Target, tartrate dehydratase from Bacillales: MVFNTNTSEKYLPRNKYDFSRVNHLKSMNRSELSFLLPGLMEWIQDMNWPIATEVAELLLTFPNEIVPLVKDVLDTNDDVWKYWCLECLVKRFPVEFQMQLKDDLVRLVENPTTGEKLEELDQIARETLLFL

Starting design, an 88-residue minibinder: GLSARYKLILKFPKEPIENIEELSPEDKRSYHRFLLSRLEDLENFEANDLENEEEREVIEEKKKIIREQLRIVEKYMKEDEEEEKRKQ

Structure prediction before any mutation:
Amino acid sequence: MVFNTNTSEKYLPRNKYDFSRVNHLKSMNRSELSFLLPGLMEWIQDMNWPIATEVAELLLTFPNEIVPLVKDVLDTNDDVWKYWCLECLVKRFPVEFQMQLKDDLVRLVENPTTGEKLEELDQIARETLLFL
Amino acid sequence: GLSARYKLILKFPKEPIENIEELSPEDKRSYHRFLLSRLEDLENFEANDLENEEEREVIEEKKKIIREQLRIVEKYMKEDEEEEKRKQ
Repeated sequence: MVFNTNTSEKYLPRNKYDFSRVNHLKSMNRSELSFLLPGLMEWIQDMNWPIATEVAELLLTFPNEIVPLVKDVLDTNDDVWKYWCLECLVKRFPVEFQMQLKDDLVRLVENPTTGEKLEELDQIARETLLFL
Repeated sequence: GLSARYKLILKFPKEPIENIEELSPEDKRSYHRFLLSRLEDLENFEANDLENEEEREVIEEKKKIIREQLRIVEKYMKEDEEEEKRKQ
């Protein structure tokens, strides 16, 4: 529920090119990292940000914890962020975690918002569902 | 179907990092690897997916920006290496 705000400020990236902070996160234990995951999700809003790929790779090591965070992103209006979550995380999850998102993927195929359609989220969701 | 992914890849920040010199030596190396990876993506993308001259021009402009950033970061990486040698 309540994060230690000093911990978040100490460990989360400060800017789009803060590779030092991302590298330090890789050395932290999993229980400490799990509290930082919601903040780390924000650093893949644009995979053209220099640190974003390394953050995505780190997030992929926590698929169980990331599934609900992806669902939270799907509830936002940031369709680009949704695209990168699907492309960089969900498509690469083990199948049991992709299955936890099946209803969300079906919704994107069958009832996308106008913005979701413009960013072709229905197409990437369909591609993921093909192998389930 | 590649249109949205193409557009998103081309959203590379308009303003590249202005203060590359101020990055730590490790962060310069990380940024260098990022720039090389992005340049490779753009070259592969151009070879496989482009349908018109306007898209080619946009990609070439982005490549120019990346190559300039590579030149700058490589300059400062060389200076970092020379400084480390002097300290030894």

The site runs from target Tyr17–Asn23, across a loop at Met47–Pro50 and nearby Glu54, to helices bearing Val80, Tyr83, Trp84, Glu87 and Glu119, with Glu120 just beyond. All structures and outcomes here are computed, and none is measured. Each variant is compared with the template, the best design so far.

Binder Asp27, in helix 2, lies against target Phe19 and Ser20 and hydrogen-bonds to Ser20, close to the like charge of target Asp18. What does D27E do?

Prediction: The interface deteriorates sharply, and the variant cannot be placed reliably on the target. Glutamate keeps the charge but is one methylene longer, so it may overshoot the hydrogen bonds that aspartate makes.

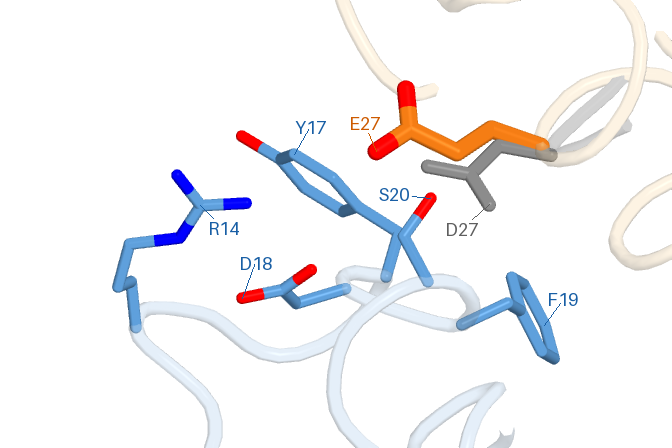
D27E overlaid on the template's pose near target Asp18, Phe19 and Ser20, with the old side chain gray, the new one orange and target residues blue. Throughout, dashed lines are the polar contacts of just the one model drawn; a bond that most other predictions lack is treated as absent in the text.

Binder Ala4, in helix 1, rests against target Glu120, while binder Phe12, in a loop, grazes target Asn48. How does A4H+F12R fare?

Prediction: The pair is expected to hurt, and no trustworthy pose emerges. Histidine may crowd the space alanine occupies, or arginine may suit the loop poorly, but the effects cannot be separated.

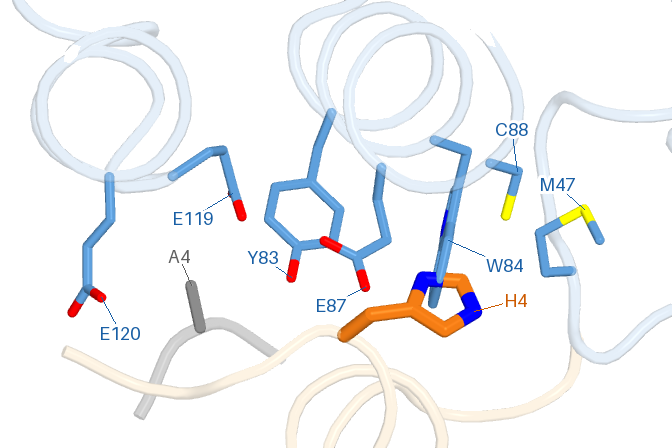
A4H overlaid on the template's pose near target Tyr83, Trp84, Glu87 and Glu120.

Binder Phe34, in helix 2, covers target Asn48, Trp49 and Pro50. What follows from F34L?

Prediction: It is expected to hurt badly, leaving the binder's placement uncertain. Leucine is also hydrophobic, but probably cannot replace a broad, flat ring lying against the target's proline and the adjoining loop.

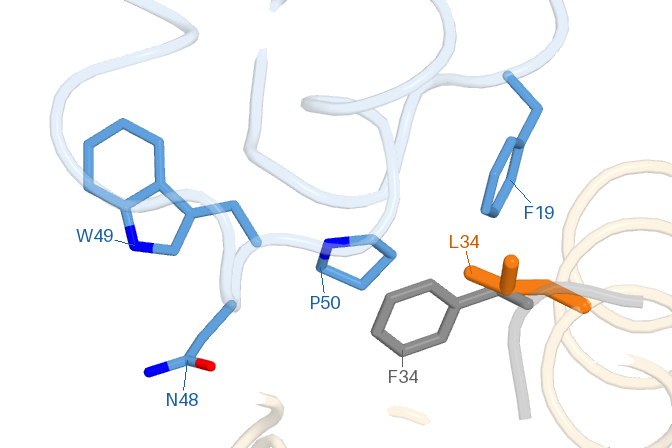
F34L beside target Phe19, Asn48, Trp49 and Pro50.

Binder Tyr31, in helix 2, touches target Phe19 and Pro50. What happens when Y31F removes its hydroxyl?

Prediction: The modelled interface improves, and this variant becomes the template. Phe31 keeps target Pro50 and trades Phe19 for Tyr17. Binder Ala4 gains contact with target Glu87, and binder Lys7 with target Tyr83 and Trp84. Binder Glu26 loses its hydrogen bond to target Asn23, and binder Phe34 leaves target Trp49. The hydroxyl had no evident partner on the target, so a plain ring may settle more easily into this nonpolar patch.

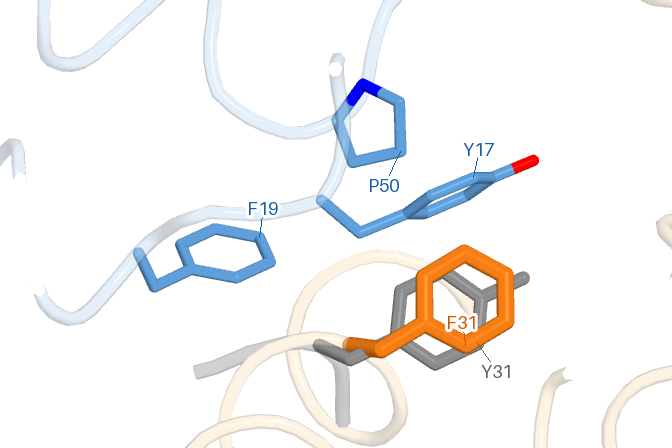
Y31F among target Tyr17, Phe19 and Pro50.

Binder Ser30, also in helix 2, sits against target Phe19. What is the effect of S30G?

Prediction: The interface improves greatly, and the template now carries Gly30 as well as Phe31. Glycine only brushes target Phe19, while binder Glu26 settles against target Ser20 and Asn23, recovering its bond to Asn23. Binder Lys11 loses a salt bridge to target Glu119, and binder Asp27 a bond to the side chain of target Ser20. Glycine usually destabilizes helices, but here the missing side chain may let the surfaces fit more closely.

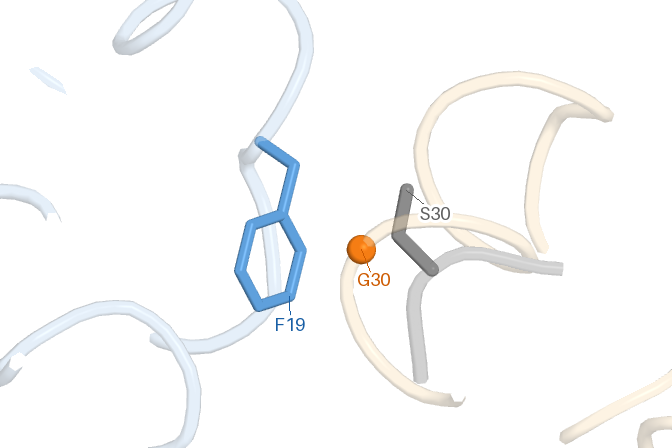
S30G opposite target Phe19.

Binder Leu8, in helix 1, contacts target Val80, Tyr83 and Trp84, and its backbone hydrogen-bonds to target Asn48. Does L8Y change anything?

Prediction: The interface scarcely changes in quality, so Leu8 stays. Tyrosine keeps the backbone bond and the aromatic neighbours, loses target Val80 and hydrogen-bonds to target Glu119. The gain and loss may cancel.

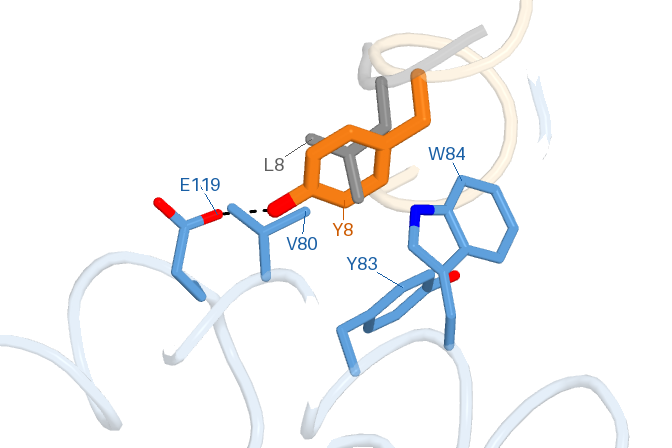
L8Y among target Val80, Tyr83, Trp84 and Glu119.

Binder Ile17, in a loop, leans on target Tyr17. How does I17Q compare?

Prediction: It is expected to make little difference and is not kept. Glutamine still lies against the target tyrosine and adds a hydrogen bond to it, perhaps gaining little because water can satisfy the same polar groups.

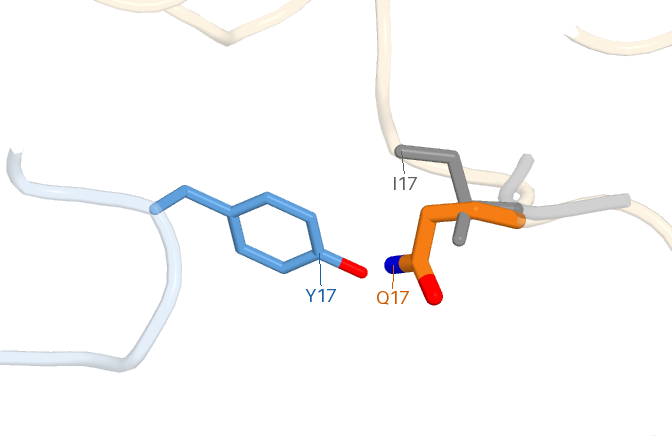
I17Q next to target Tyr17.

In helix 2, binder Glu26 meets target Ser20 and Asn23, and binder Gly30 skims target Phe19. What comes of E26K+G30H?

Prediction: The interface deteriorates severely, with no dependable pose. Since shrinking residue 30 helped, a histidine colliding with target Phe19 is a plausible cause, though the charge reversal at 26 could also contribute.

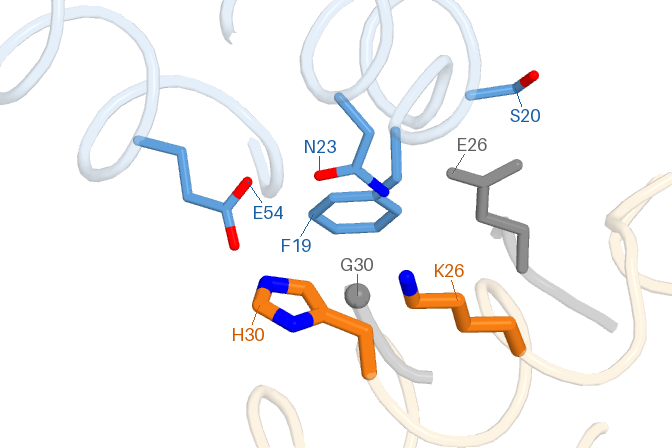
E26K+G30H near target Phe19, Ser20, Asn23 and Glu54.

Binder Glu68, in helix 3, has no lasting contact with the target. What does reversing its charge with E68K do?

Prediction: The interface holds steady, and the template is unchanged. Lysine does not engage the target either, which probably explains the indifference.

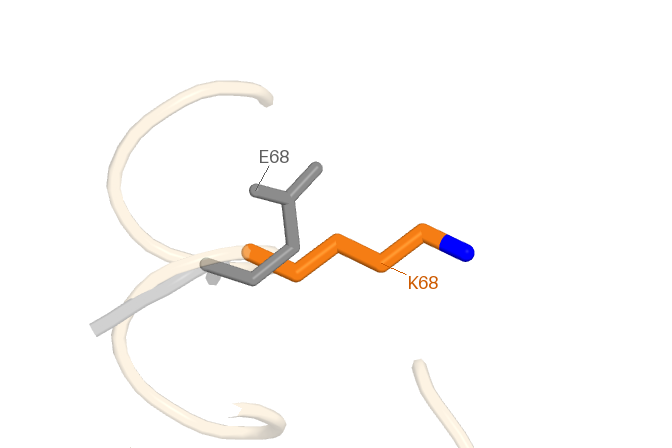
E68K, with no target residue close enough to draw.

In the template, binder Asp27 touches target Asp18 and hydrogen-bonds to the backbone of target Phe19 and Ser20. How does the uncharged replacement D27Q fare?

Prediction: It is expected to hurt greatly. Glutamine contacts target Tyr17 and Asp18 and hydrogen-bonds to Asp18, but gives up the backbone bonds. Together with D27E, this suggests that a short carboxylate fitted to the backbone matters more than relief from charge repulsion.

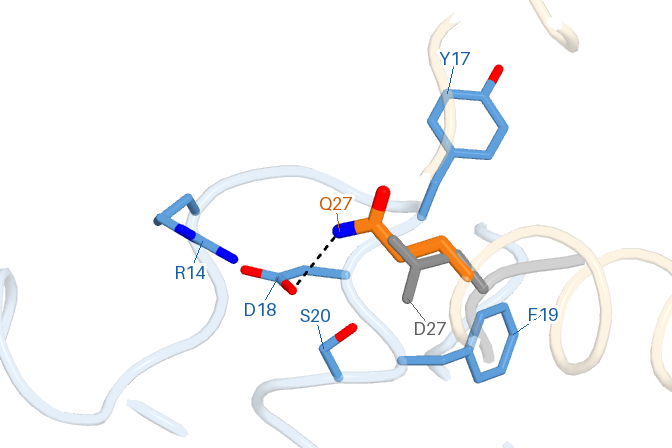
D27Q beside target Tyr17, Asp18, Phe19 and Ser20.

Binder Glu26 lies along target Ser20 and hydrogen-bonds to target Asn23. What happens with the shorter side chain of E26T?

Prediction: Little changes overall, and Glu26 remains. Threonine keeps target Ser20 but loses Asn23, while binder Asp27 regains its bond to the serine's side chain. The Asn23 bond appears dispensable, or else is compensated.

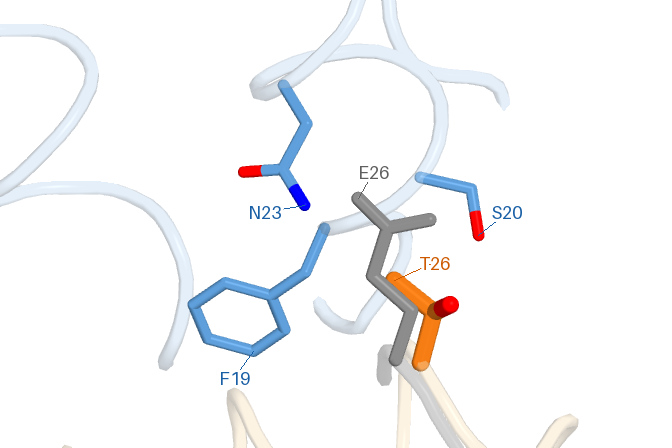
E26T near target Phe19, Ser20 and Asn23.

Binder Arg38, in helix 2, hydrogen-bonds to target Asn48 and the backbone of target Met47. What does R38P bring?

Prediction: The modelled interface deteriorates. Proline makes no persistent target contact, and binder Leu8 also loses its backbone bond to target Asn48, although binder Pro13 now touches that residue. Lost hydrogen bonds and a proline-distorted helix could both be responsible.

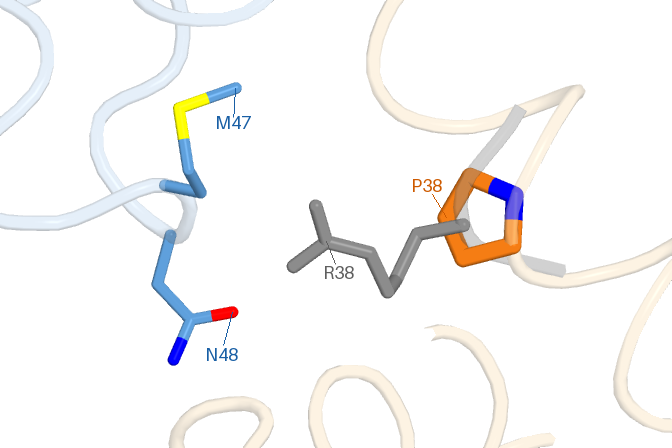
R38P opposite target Met47 and Asn48.

Binder Arg33, in helix 2, forms a salt bridge with target Glu54 near the like-charged target Lys26, and binder Phe34 covers target Asn48 and Pro50. What about R33Q+F34L?

Prediction: The combination is expected to hurt severely. Gln33 disengages, and Leu34 touches target Phe19 and Pro50 but leaves Asn48. Binder Leu8 and Arg38 lose their bonds to target Asn48, though the backbone of binder Phe12 gains one. F34L alone was very damaging in the starting design, so it may account for this, leaving the salt bridge's value unknown.

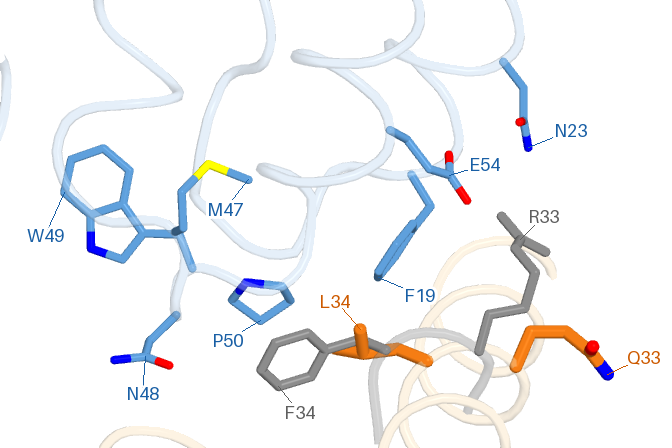
R33Q+F34L near target Phe19, Asn48, Pro50 and Glu54.

Binder Glu26 still reaches target Ser20 and Asn23. What if E26A trims it to a methyl group?

Prediction: The effect is negligible, and the template stands. Alanine only grazes target Phe19, Ser20 and Asn23, while binder Ser24 and Asp27 pick up hydrogen bonds to target Ser20. As with threonine, neighbouring bonds may make up for the loss.

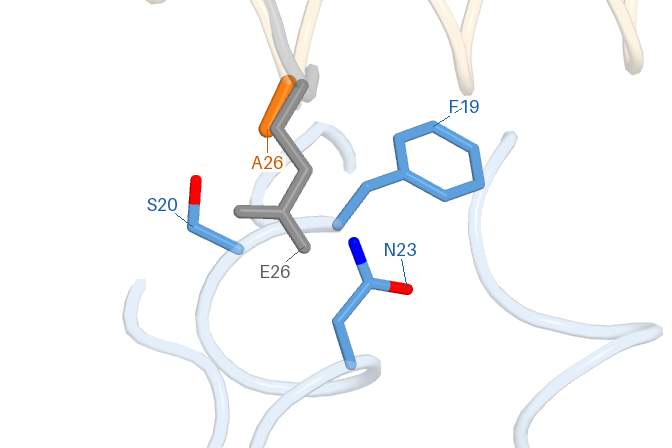
E26A near target Phe19, Ser20 and Asn23.

Binder Arg5, in helix 1, lies across target Tyr83 and Trp84. How does R5E affect the complex?

Prediction: It is expected neither to help nor to hurt, and Arg5 is retained. Glutamate does not stay in contact with the target, suggesting that arginine's contact with these rings contributes little.

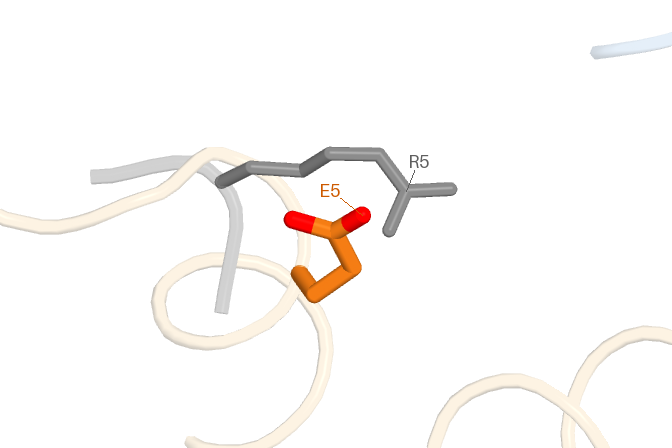
R5E, with the old binder overlaid on the new pose and no target residue close enough to draw.

In the binder's loop, Phe12 rests on target Asn48 and Ile17 on target Tyr17. What results from F12M+I17K?

Prediction: The interface improves, and both mutations enter the template. Met12 touches target Asn48 only lightly, and Lys17 keeps the contact with target Tyr17. The backbone of binder Lys11 gains a hydrogen bond to target Asn48, while binder Ala4 leaves target Tyr83. Flexible methionine may make room for that bond, and lysine's aliphatic stem can lie on a ring, but neither mutation can be credited alone.

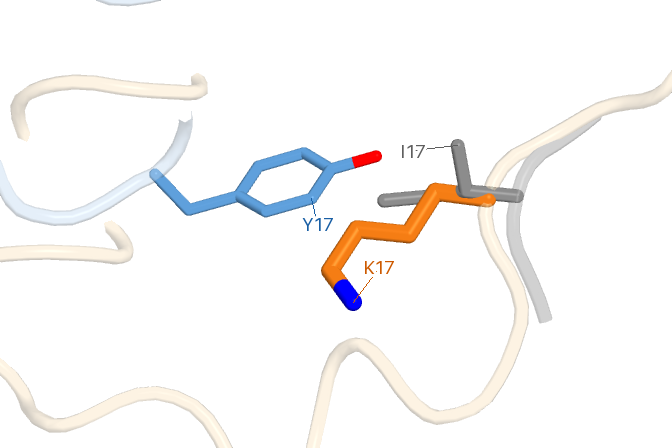
I17K next to target Tyr17.

Binder Ser3, in helix 1, makes glancing contact with target Tyr83 and Glu120. What does S3R do?

Prediction: The interface comes out about even, so Ser3 stays. Arginine forms a salt bridge with target Glu120, while binder Ala4 gains contact with target Tyr83 and binder Leu8 with target Asn48. The added contacts do not explain the flat outcome, though a salt bridge exposed to water is often worth little.

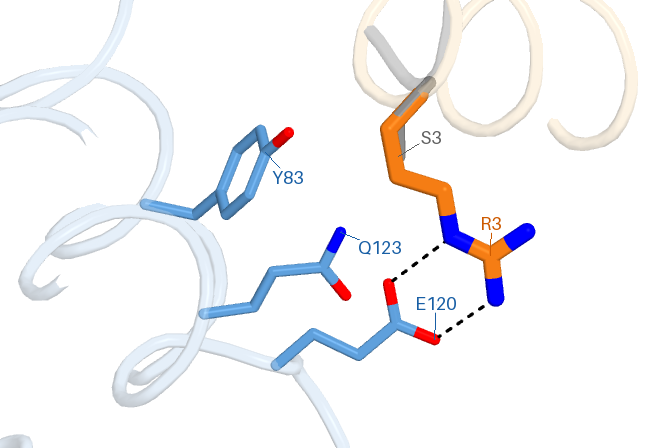
S3R near target Tyr83, Glu120 and Gln123.

Binder Arg67, in helix 3, does not regularly meet the target. Does R67K matter?

Prediction: No appreciable change is expected, and the mutation is not kept. Lysine preserves the charge and likewise stays clear of the target.

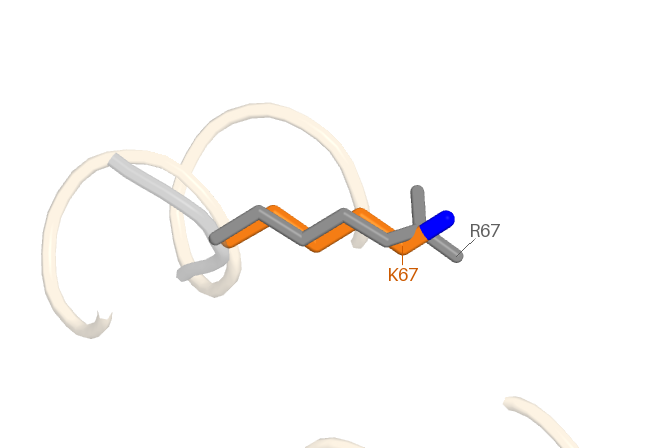
R67K, with no target residue close enough to draw.

The best design carries F12M+I17K+S30G+Y31F and has a confidently modelled interface, predicted to be far better than that of the start: GLSARYKLILKMPKEPKENIEELSPEDKRGFHRFLLSRLEDLENFEANDLENEEEREVIEEKKKIIREQLRIVEKYMKEDEEEEKRKQ

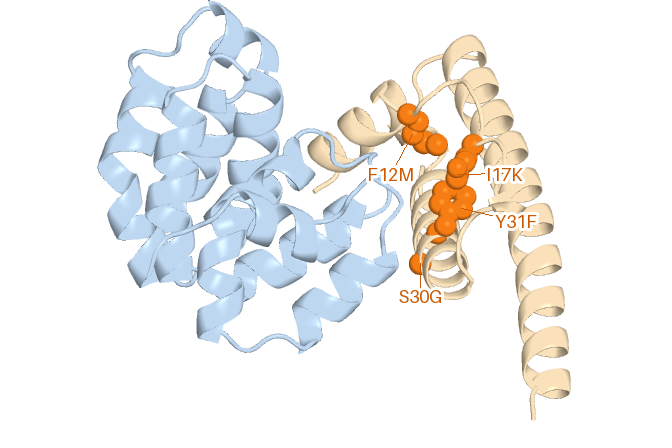
The final complex, with the target pale blue, the binder pale orange and side chains that differ from the start as orange spheres.

The predictions favor a binder whose helix 2 fits closely against the target. They call for aspartate at 27 to meet the backbone of target Phe19 and Ser20, glycine at 30 opposite target Phe19, and phenylalanines at 31 and 34 around target Pro50. Binder Arg38 and the backbones of binder Leu8 and Lys11 supply hydrogen bonds to target Asn48. Leucine or tyrosine serves at 8 against target Trp84, and Met12 with Lys17 is favored as a pair.

The predictions disfavor longer side chains at 27, leucine at 34, proline at 38, a ring hydroxyl at 31 and probably bulk at 30, as well as the combination A4H+F12R. Binder positions 3, 5, 67 and 68 tolerate the changes tried, and 26 accepts small residues. In these models, extra polar contacts alone bring little, and the target rewards side chains of the appropriate size and shape.